# Fitting a minibinder to an ATP cone domain

We start with a 76-residue minibinder that lays a three-stranded sheet across the helices of its target, an ATP cone domain-containing protein from an unclassified Clostridium.

Target: MEVVNKNNKVVPFDEEKVRHSILSAAMDADFSLTTGDLDALVTDVKNVLDVTTDDCRAAEREELIKSVCKVLSLNGFSKVKHAYKHRHH

Starting binder: MSAEEEIRRYLEEQGLDAEVRIFERRDSQGRRALLVVAAVRLPDGRKGPALALFPFSEDYPEQVEAAARTLAEELQ

Folding the sequences together gives this model.
């Protein structure tokens, strides 16, 4: 599955980049996420995007950001979600 | 009828043409969780934002119904 980055280039979905962006948001929010939390969150984001794109197109950057926010909120990490939205407005 | 089809039919009754998939995973505490994702086809042919829901399966019939209702509200 592929994603359109901020330079309008189609790149592979990068799990480590997404993990790092979530971790950075958690640090901004002074919230501690475990490795297990991060793994589950990244997996959820990938699964949400797989359904959204029907595995037939690259996910837009806005779709990626919205998916991360929805996944964070759904898993009870709204504080991290707010920090994430601030970082990726 | 599968839970995915049951949710899809509920969404269809609300006027939403959605693809529904359910993913099972364990959370960081080892508890079973179900991620329910619905992607709605918009009039322009694009799919709208996906929704995610985590019902616990011990009350499976009630959780499927609650998931469908939650997804319909989110997609409105």
């Amino acid at each position: 599955m592929e994603v359109v980055n901020k330079n309008n280039k189609v790149v592979p979905f990068d799990e480590e980049k997404v993990r790092h962006s979530i971790l950075s948001a958690a640090m901004d929010a002074d919230f501690s996420l475990t490795t297990g939390d991060l793994d589950a969150l990244v997996t959820d984001v990938k699964n949400v995007l797989d359904v959204t794109t029907d595995d037939c197109r690259a996910a837009e950057r806005e779709e990626l950001i919205k998916s991360v926010c929805k996944v964070l909120s759904l898993n009870g990490f709204s504080k991290v979600k707010h920090a994430y939205k601030h970082r990726h407005h | 009828m599968s839970a995915e089809e049951e949710i899809r039919r509920y969404l269809e009754e609300q006027g939403l043409d959605a693809e529904v998939r359910i993913f099972e995973r364990r959370d960081s505490q080892g508890r079973r969780a179900l991620l329910v994702v619905a992607a709605v086809r918009l009039p322009d042919g694009r799919k709208g934002p996906a929704l995610a829901l985590f019902p616990f399966s011990e009350d499976y019939p009630e959780q499927v119904e609650a998931a469908a209702r939650t997804l319909a509200e989110e997609l409105q």

The binder's Phe23, Val37, Leu51 and Leu53 meet a largely hydrophobic patch that includes the target's Val48, Val51 and Leu74. Around it, the binder's Arg25, Lys47 and Glu74 form salt bridges to the target's Asp44, Asp54 and Lys70, respectively.

All structures and outcomes here are computed, with each change judged from a predicted interface and never measured. We compare each mutant with the reference, the best design so far.

## 1. Val37 to Leu and Leu53 to Phe

On the binder, Val37 rests against the target's Val48 and Val51, and Leu53 against its Leu74. With both enlarged, we get a far poorer predicted binder.

Leu37 adds the target's Asn47, but Phe53 only grazes Leu74, and binder residues Ala39 and Leu51 lose contacts. The extra bulk may hold the sheet away, though we cannot say which replacement is responsible.

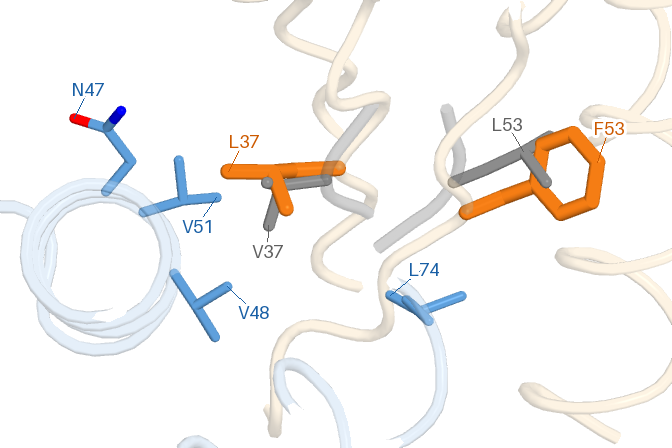
Val37 to Leu and Leu53 to Phe near the target's Asn47, Val48, Val51 and Leu74, with old side chains gray, new ones orange and target residues blue. Throughout, dashed lines are the polar contacts of just the one model drawn; some don't hold up in repeat predictions, and the text doesn't count them.

## 2. Phe54 to Gly

The binder's Phe54, on strand 3, has no steady contact with the target. Removing its side chain gives neither a better nor a poorer predicted binder.

Gly54 just brushes the target's Leu74, while gains and losses elsewhere may cancel out. We keep Phe54.

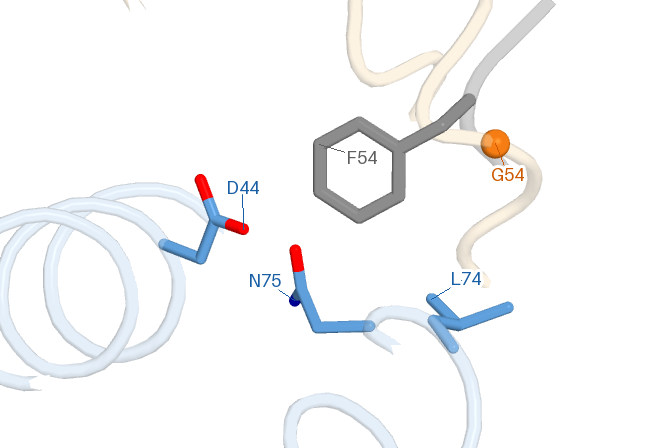
Phe54 to Gly beside the target's Asp44, Leu74 and Asn75.

## 3. Pro49 to Val

Also on strand 3, the binder's Pro49 scarcely reaches the target's Lys70. The valine mutant is a better predicted binder and becomes the reference.

Val49 packs against the target's Thr52 and Lys70, and its backbone hydrogen-bonds to Lys70. The binder's Ala39 shifts from the target's Val51 to Thr52. Valine suits a strand better than proline does, which probably helps this stretch settle onto the target.

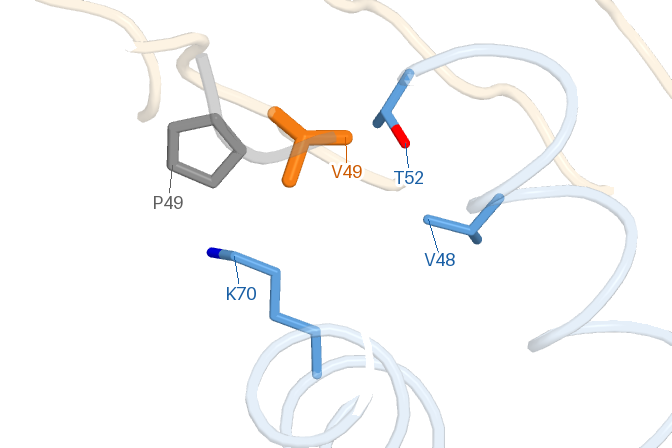
Pro49 to Val with the target's Val48, Thr52 and Lys70.

## 4. Thr70 to Asn

The binder's Thr70 sits on helix 2, without lasting target contact. Asparagine here makes a comparable predicted binder. It finds no partner either, which likely explains the tie, and threonine stays.

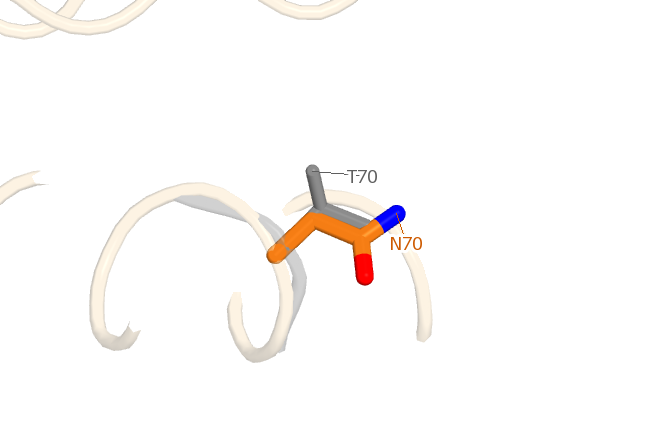
Thr70 to Asn, with no target residue near enough to draw.

## 5. Lys47 to Asn

In the reference, the binder's Lys47, on strand 3, hydrogen-bonds to the backbone of the target's Thr52 and lies near the like-charged Arg57. The mutant is about as good a predicted binder.

Asn47 only skims the target, and the binder's Ala39 and Val49 let go of Thr52. Relief from repulsion may offset these losses. Lysine remains.

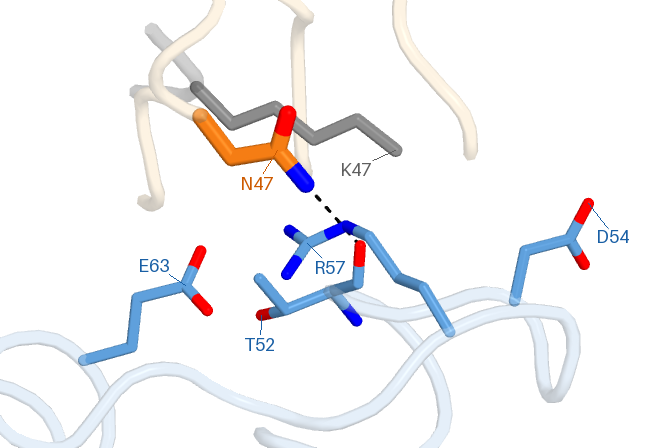
Lys47 to Asn among the target's Thr52, Asp54, Arg57 and Glu63.

## 6. Ala33 to Val

The binder's Ala33, on strand 2, makes no consistent target contact. Valine yields a better predicted binder, and we carry it forward with Val49.

Val33 has no steady contact either. Elsewhere, the binder's Arg25 gains packing on the target's Asp44, and its Ser28 engages Gly36 and Asp37, while its Leu51 and Glu74 lose contacts. The benefit looks indirect, perhaps from valine steadying the strand.

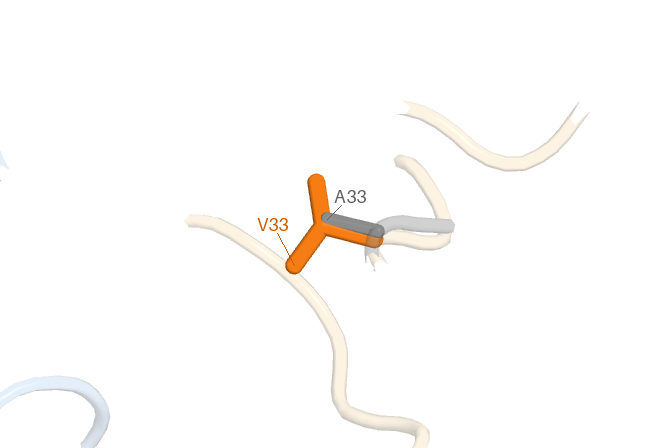
Ala33 to Val, with no target residue within drawing range.

## 7. Ser28 to Gly and Leu34 to Arg

The binder's loop residue Ser28 touches the target's Gly36 and hydrogen-bonds to Asp37, while Leu34, on strand 2, has no steady partner. Together, the replacements leave an equivalent predicted binder, and neither is kept.

Gly28 hardly reaches Gly36 or Asp37, and Arg34 stays unengaged. That peripheral hydrogen bond appears dispensable.

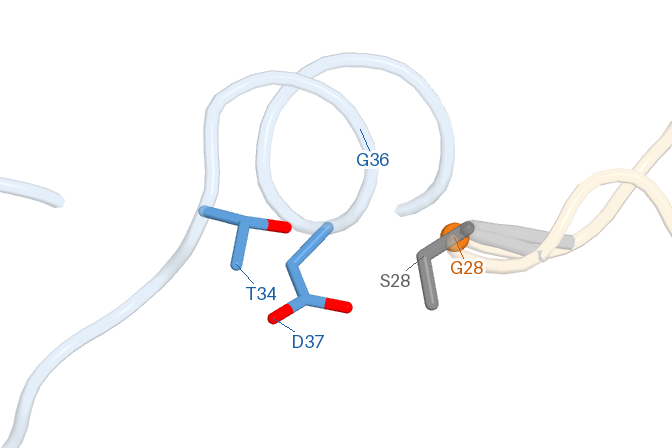
Ser28 to Gly near the target's Thr34, Gly36 and Asp37.

## 8. Leu35 to Arg

On strand 2, the binder's Leu35 lies against the target's acidic Asp44. Arginine produces a much poorer predicted binder.

The mutant cannot be placed reliably, so we have no new contacts to read. One possibility is that a long, charged side chain fits badly so close to the hydrophobic patch, even with an acid nearby.

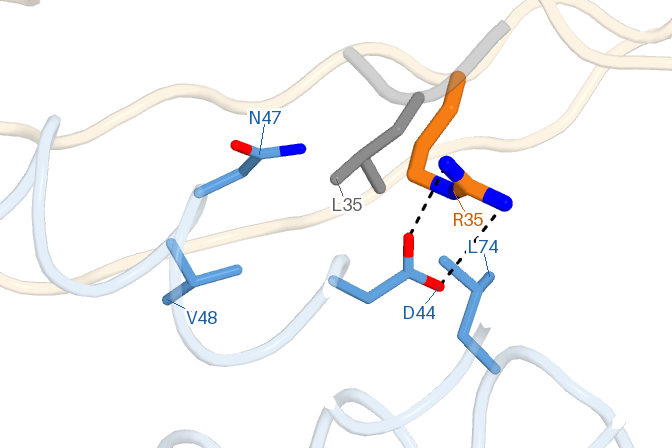
Leu35 to Arg with the target's Asp44, Asn47, Val48 and Leu74.

## 9. Ser28 to Arg and Lys47 to Tyr

The binder's Ser28 contacts the target's Gly36 and Asp37, and its Lys47 now leans on Thr52. As a predicted binder, this double mutant is level with the reference, which stands.

Arg28 forms a salt bridge with Asp37, while Tyr47 makes only glancing contacts. Exposed salt bridges compete with water and often add little, though the two replacements could also offset each other.

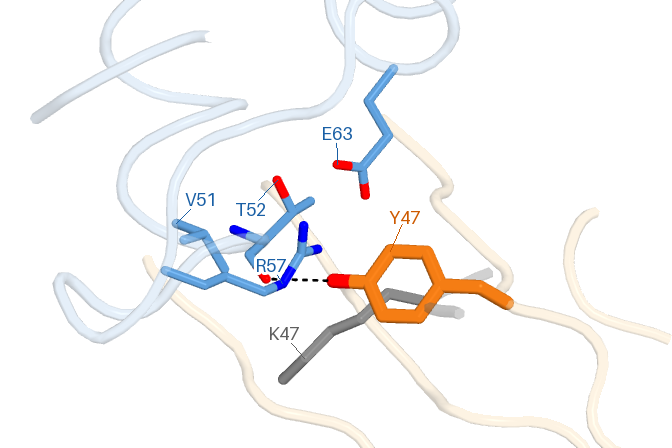
Lys47 to Tyr near the target's Val51, Thr52, Arg57 and Glu63.

## 10. Ala39 to Met

The binder's Ala39, on strand 2, touches the target's Thr52. Methionine gives a similar predicted binder, so alanine stays.

Met39 meets the same threonine, and the binder's Arg25 picks up the target's Thr43. There seems to be room here, but little reward for filling it.

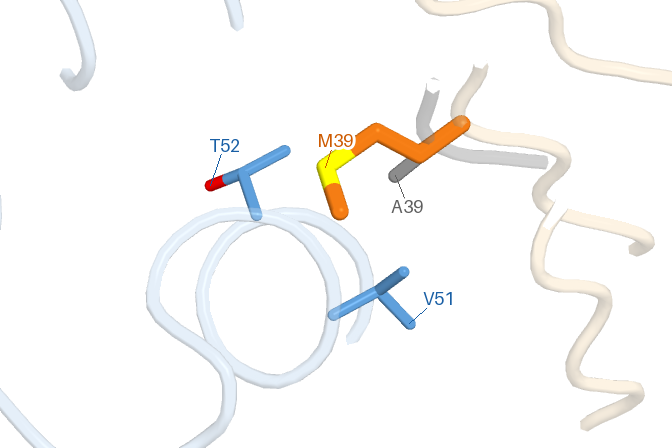
Ala39 to Met beside the target's Val51 and Thr52.

## 11. Phe23 to Glu and Leu53 to Phe

The binder's Phe23, on strand 1, covers the target's Asn47 and Val51, and its Leu53 meets Leu74. This combination is a far poorer predicted binder.

No trustworthy pose emerges. Glutamate puts a charge where a ring covered a hydrophobic residue, and Phe53 has now appeared in two large losses. Both are plausible causes, but neither is isolated.

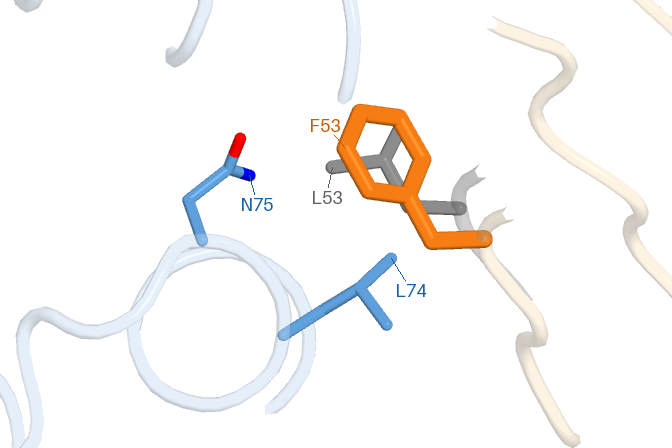
Leu53 to Phe near the target's Leu74 and Asn75.

## 12. Leu35 to Ile and Ala52 to Phe

The binder's Leu35 rests on the target's Asp44, and its Ala52, on strand 3, grazes Leu74. Here we obtain a better predicted binder, and both replacements join the reference.

Ile35 packs on Leu74 instead of Asp44, while Phe52 still only grazes it. The binder's Leu51 regains the target's Val71, and its Ser28 loses its contacts. Tighter hydrophobic packing is a reasonable explanation, but the credit belongs to the pair.

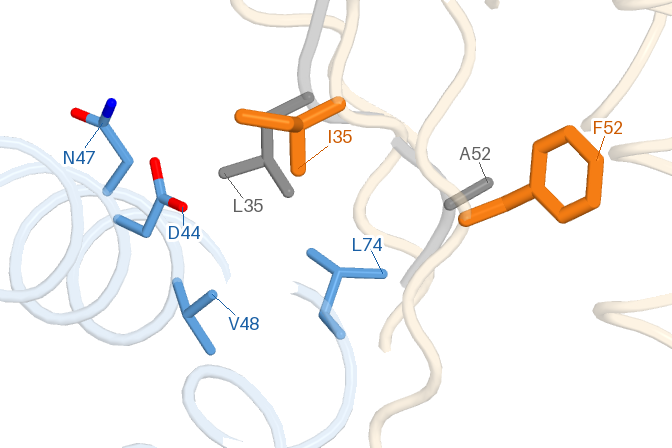
Leu35 to Ile and Ala52 to Phe with the target's Asp44, Asn47, Val48 and Leu74.

## 13. Phe23 to Ile

The binder's Phe23 still spans the target's Asn47 and Val51. Although isoleucine is also hydrophobic, the result is a much poorer predicted binder.

Ile23 keeps Asn47 but loses Val51. Reach seems to matter here, and the shorter, branched side chain falls short.

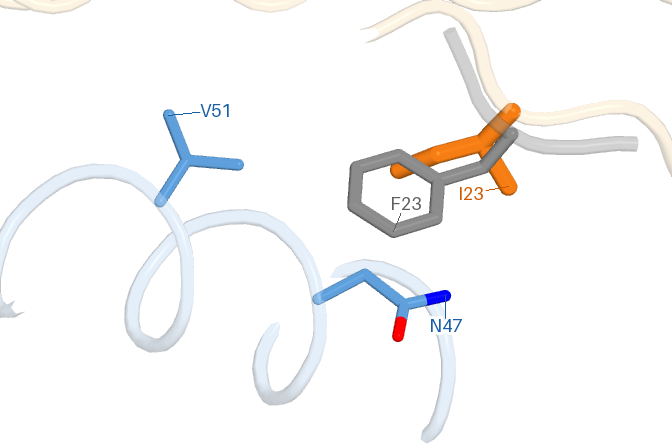
Phe23 to Ile beside the target's Asn47 and Val51.

## 14. Lys47 to His

The binder's Lys47 lies against the target's Thr52. With histidine, the mutant is no better or poorer a predicted binder, and we retain lysine.

His47 trades that packing for a hydrogen bond to the target's Arg57. This edge position appears to accept varied chemistry.

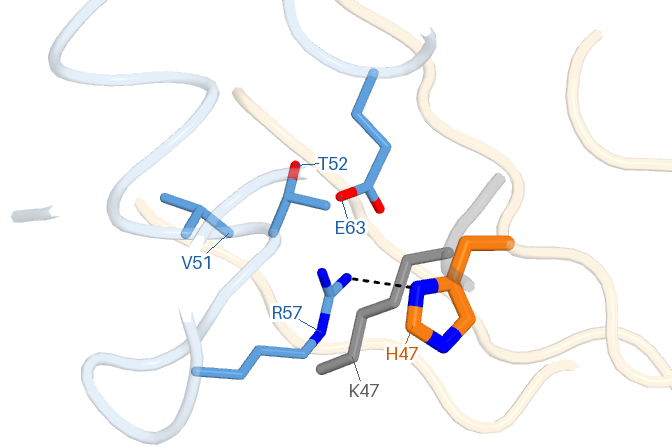
Lys47 to His among the target's Val51, Thr52, Arg57 and Glu63.

## 15. Arg21 to Ala

On strand 1, the binder's Arg21 packs against the target's Val51. Trimming it to alanine leaves a far poorer predicted binder.

Ala21 barely reaches Val51. The binder's Ala39 also loses the target's Thr52, and its Val49 loses packing on Lys70. Arginine's long aliphatic stem probably helps cover Val51 and seat the sheet.

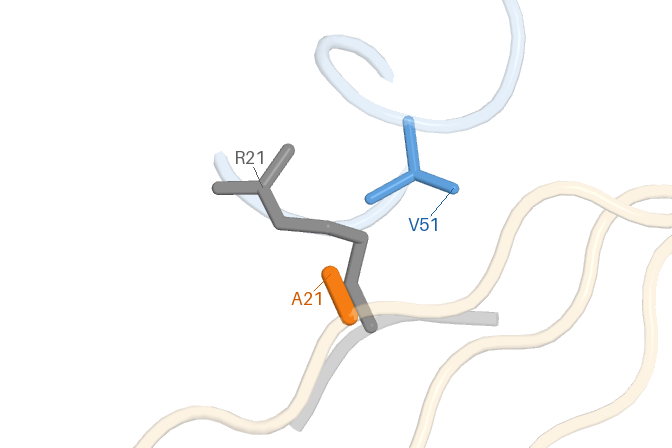
Arg21 to Ala next to the target's Val51.

## 16. Phe23 to Arg and Leu51 to Asn

The binder's Phe23 contacts the target's Asn47 and Val51, while its Leu51, on strand 3, nestles among Val48, Lys70, Val71 and Leu74. The mutant is a roughly equal predicted binder, and the reference holds.

The pose, however, changes. Arg23 packs on Val51, and Asn51 hydrogen-bonds to the target's Thr52, Ser67 and Lys70. New polar contacts may compensate for lost packing, but this does not show that either replacement would suit the previous pose.

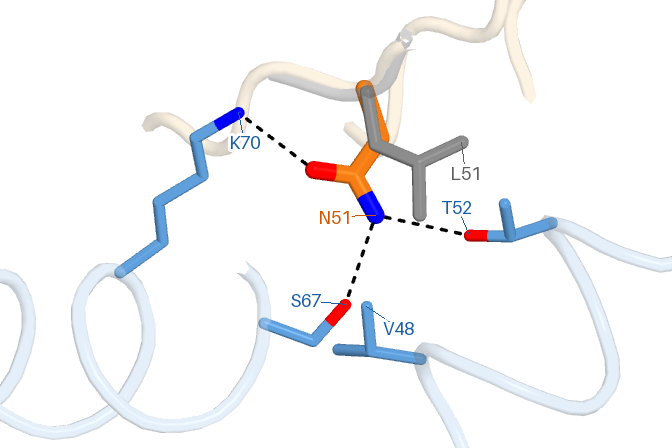
Leu51 to Asn with the target's Val48, Thr52, Ser67 and Lys70, the old binder overlaid on the new pose.

## What this target wants

The best design is mutant 12, which combines Val33, Ile35, Val49 and Phe52. It is a far better predicted binder than the start, with a confidently modelled interface.

Final binder: MSAEEEIRRYLEEQGLDAEVRIFERRDSQGRRVLIVVAAVRLPDGRKGVALFLFPFSEDYPEQVEAAARTLAEELQ

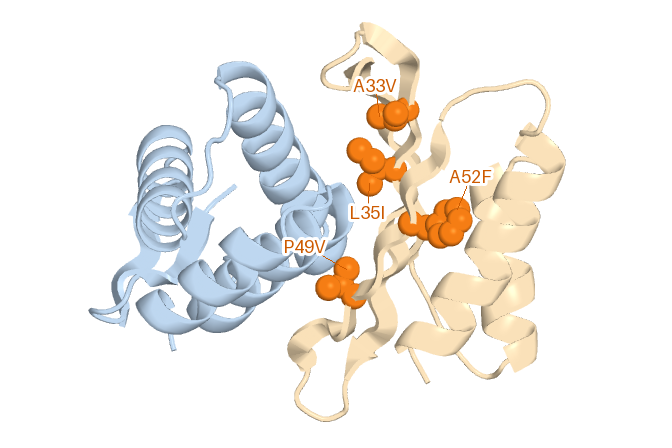
The final complex, with the target pale blue, the binder pale orange and side chains that differ from the start as orange spheres.

The predictions favor a sheet with aliphatic side chains at its center. The binder's Val37 covers the target's Val48 and Val51, while its Ile35, Leu51 and Leu53 gather around Leu74. Binder positions 21 and 23 appear to need enough reach to cover Val51, which arginine and phenylalanine provide.

Valine is favored at binder position 49, where it meets the target's Thr52 and Lys70, and at 33, apparently indirectly. Ile35 and Phe52 are supported only as a pair. At the rim, the binder's Arg25 and Arg46 pair with the target's Asp44 and Glu62, though neither was varied. Binder positions 28, 39, 47, 54 and 70 tolerate the replacements tried.

The predictions argue against shortening the binder's Arg21 or Phe23, putting arginine at 35, enlarging 37 and 53 together, or combining Glu23 with Phe53.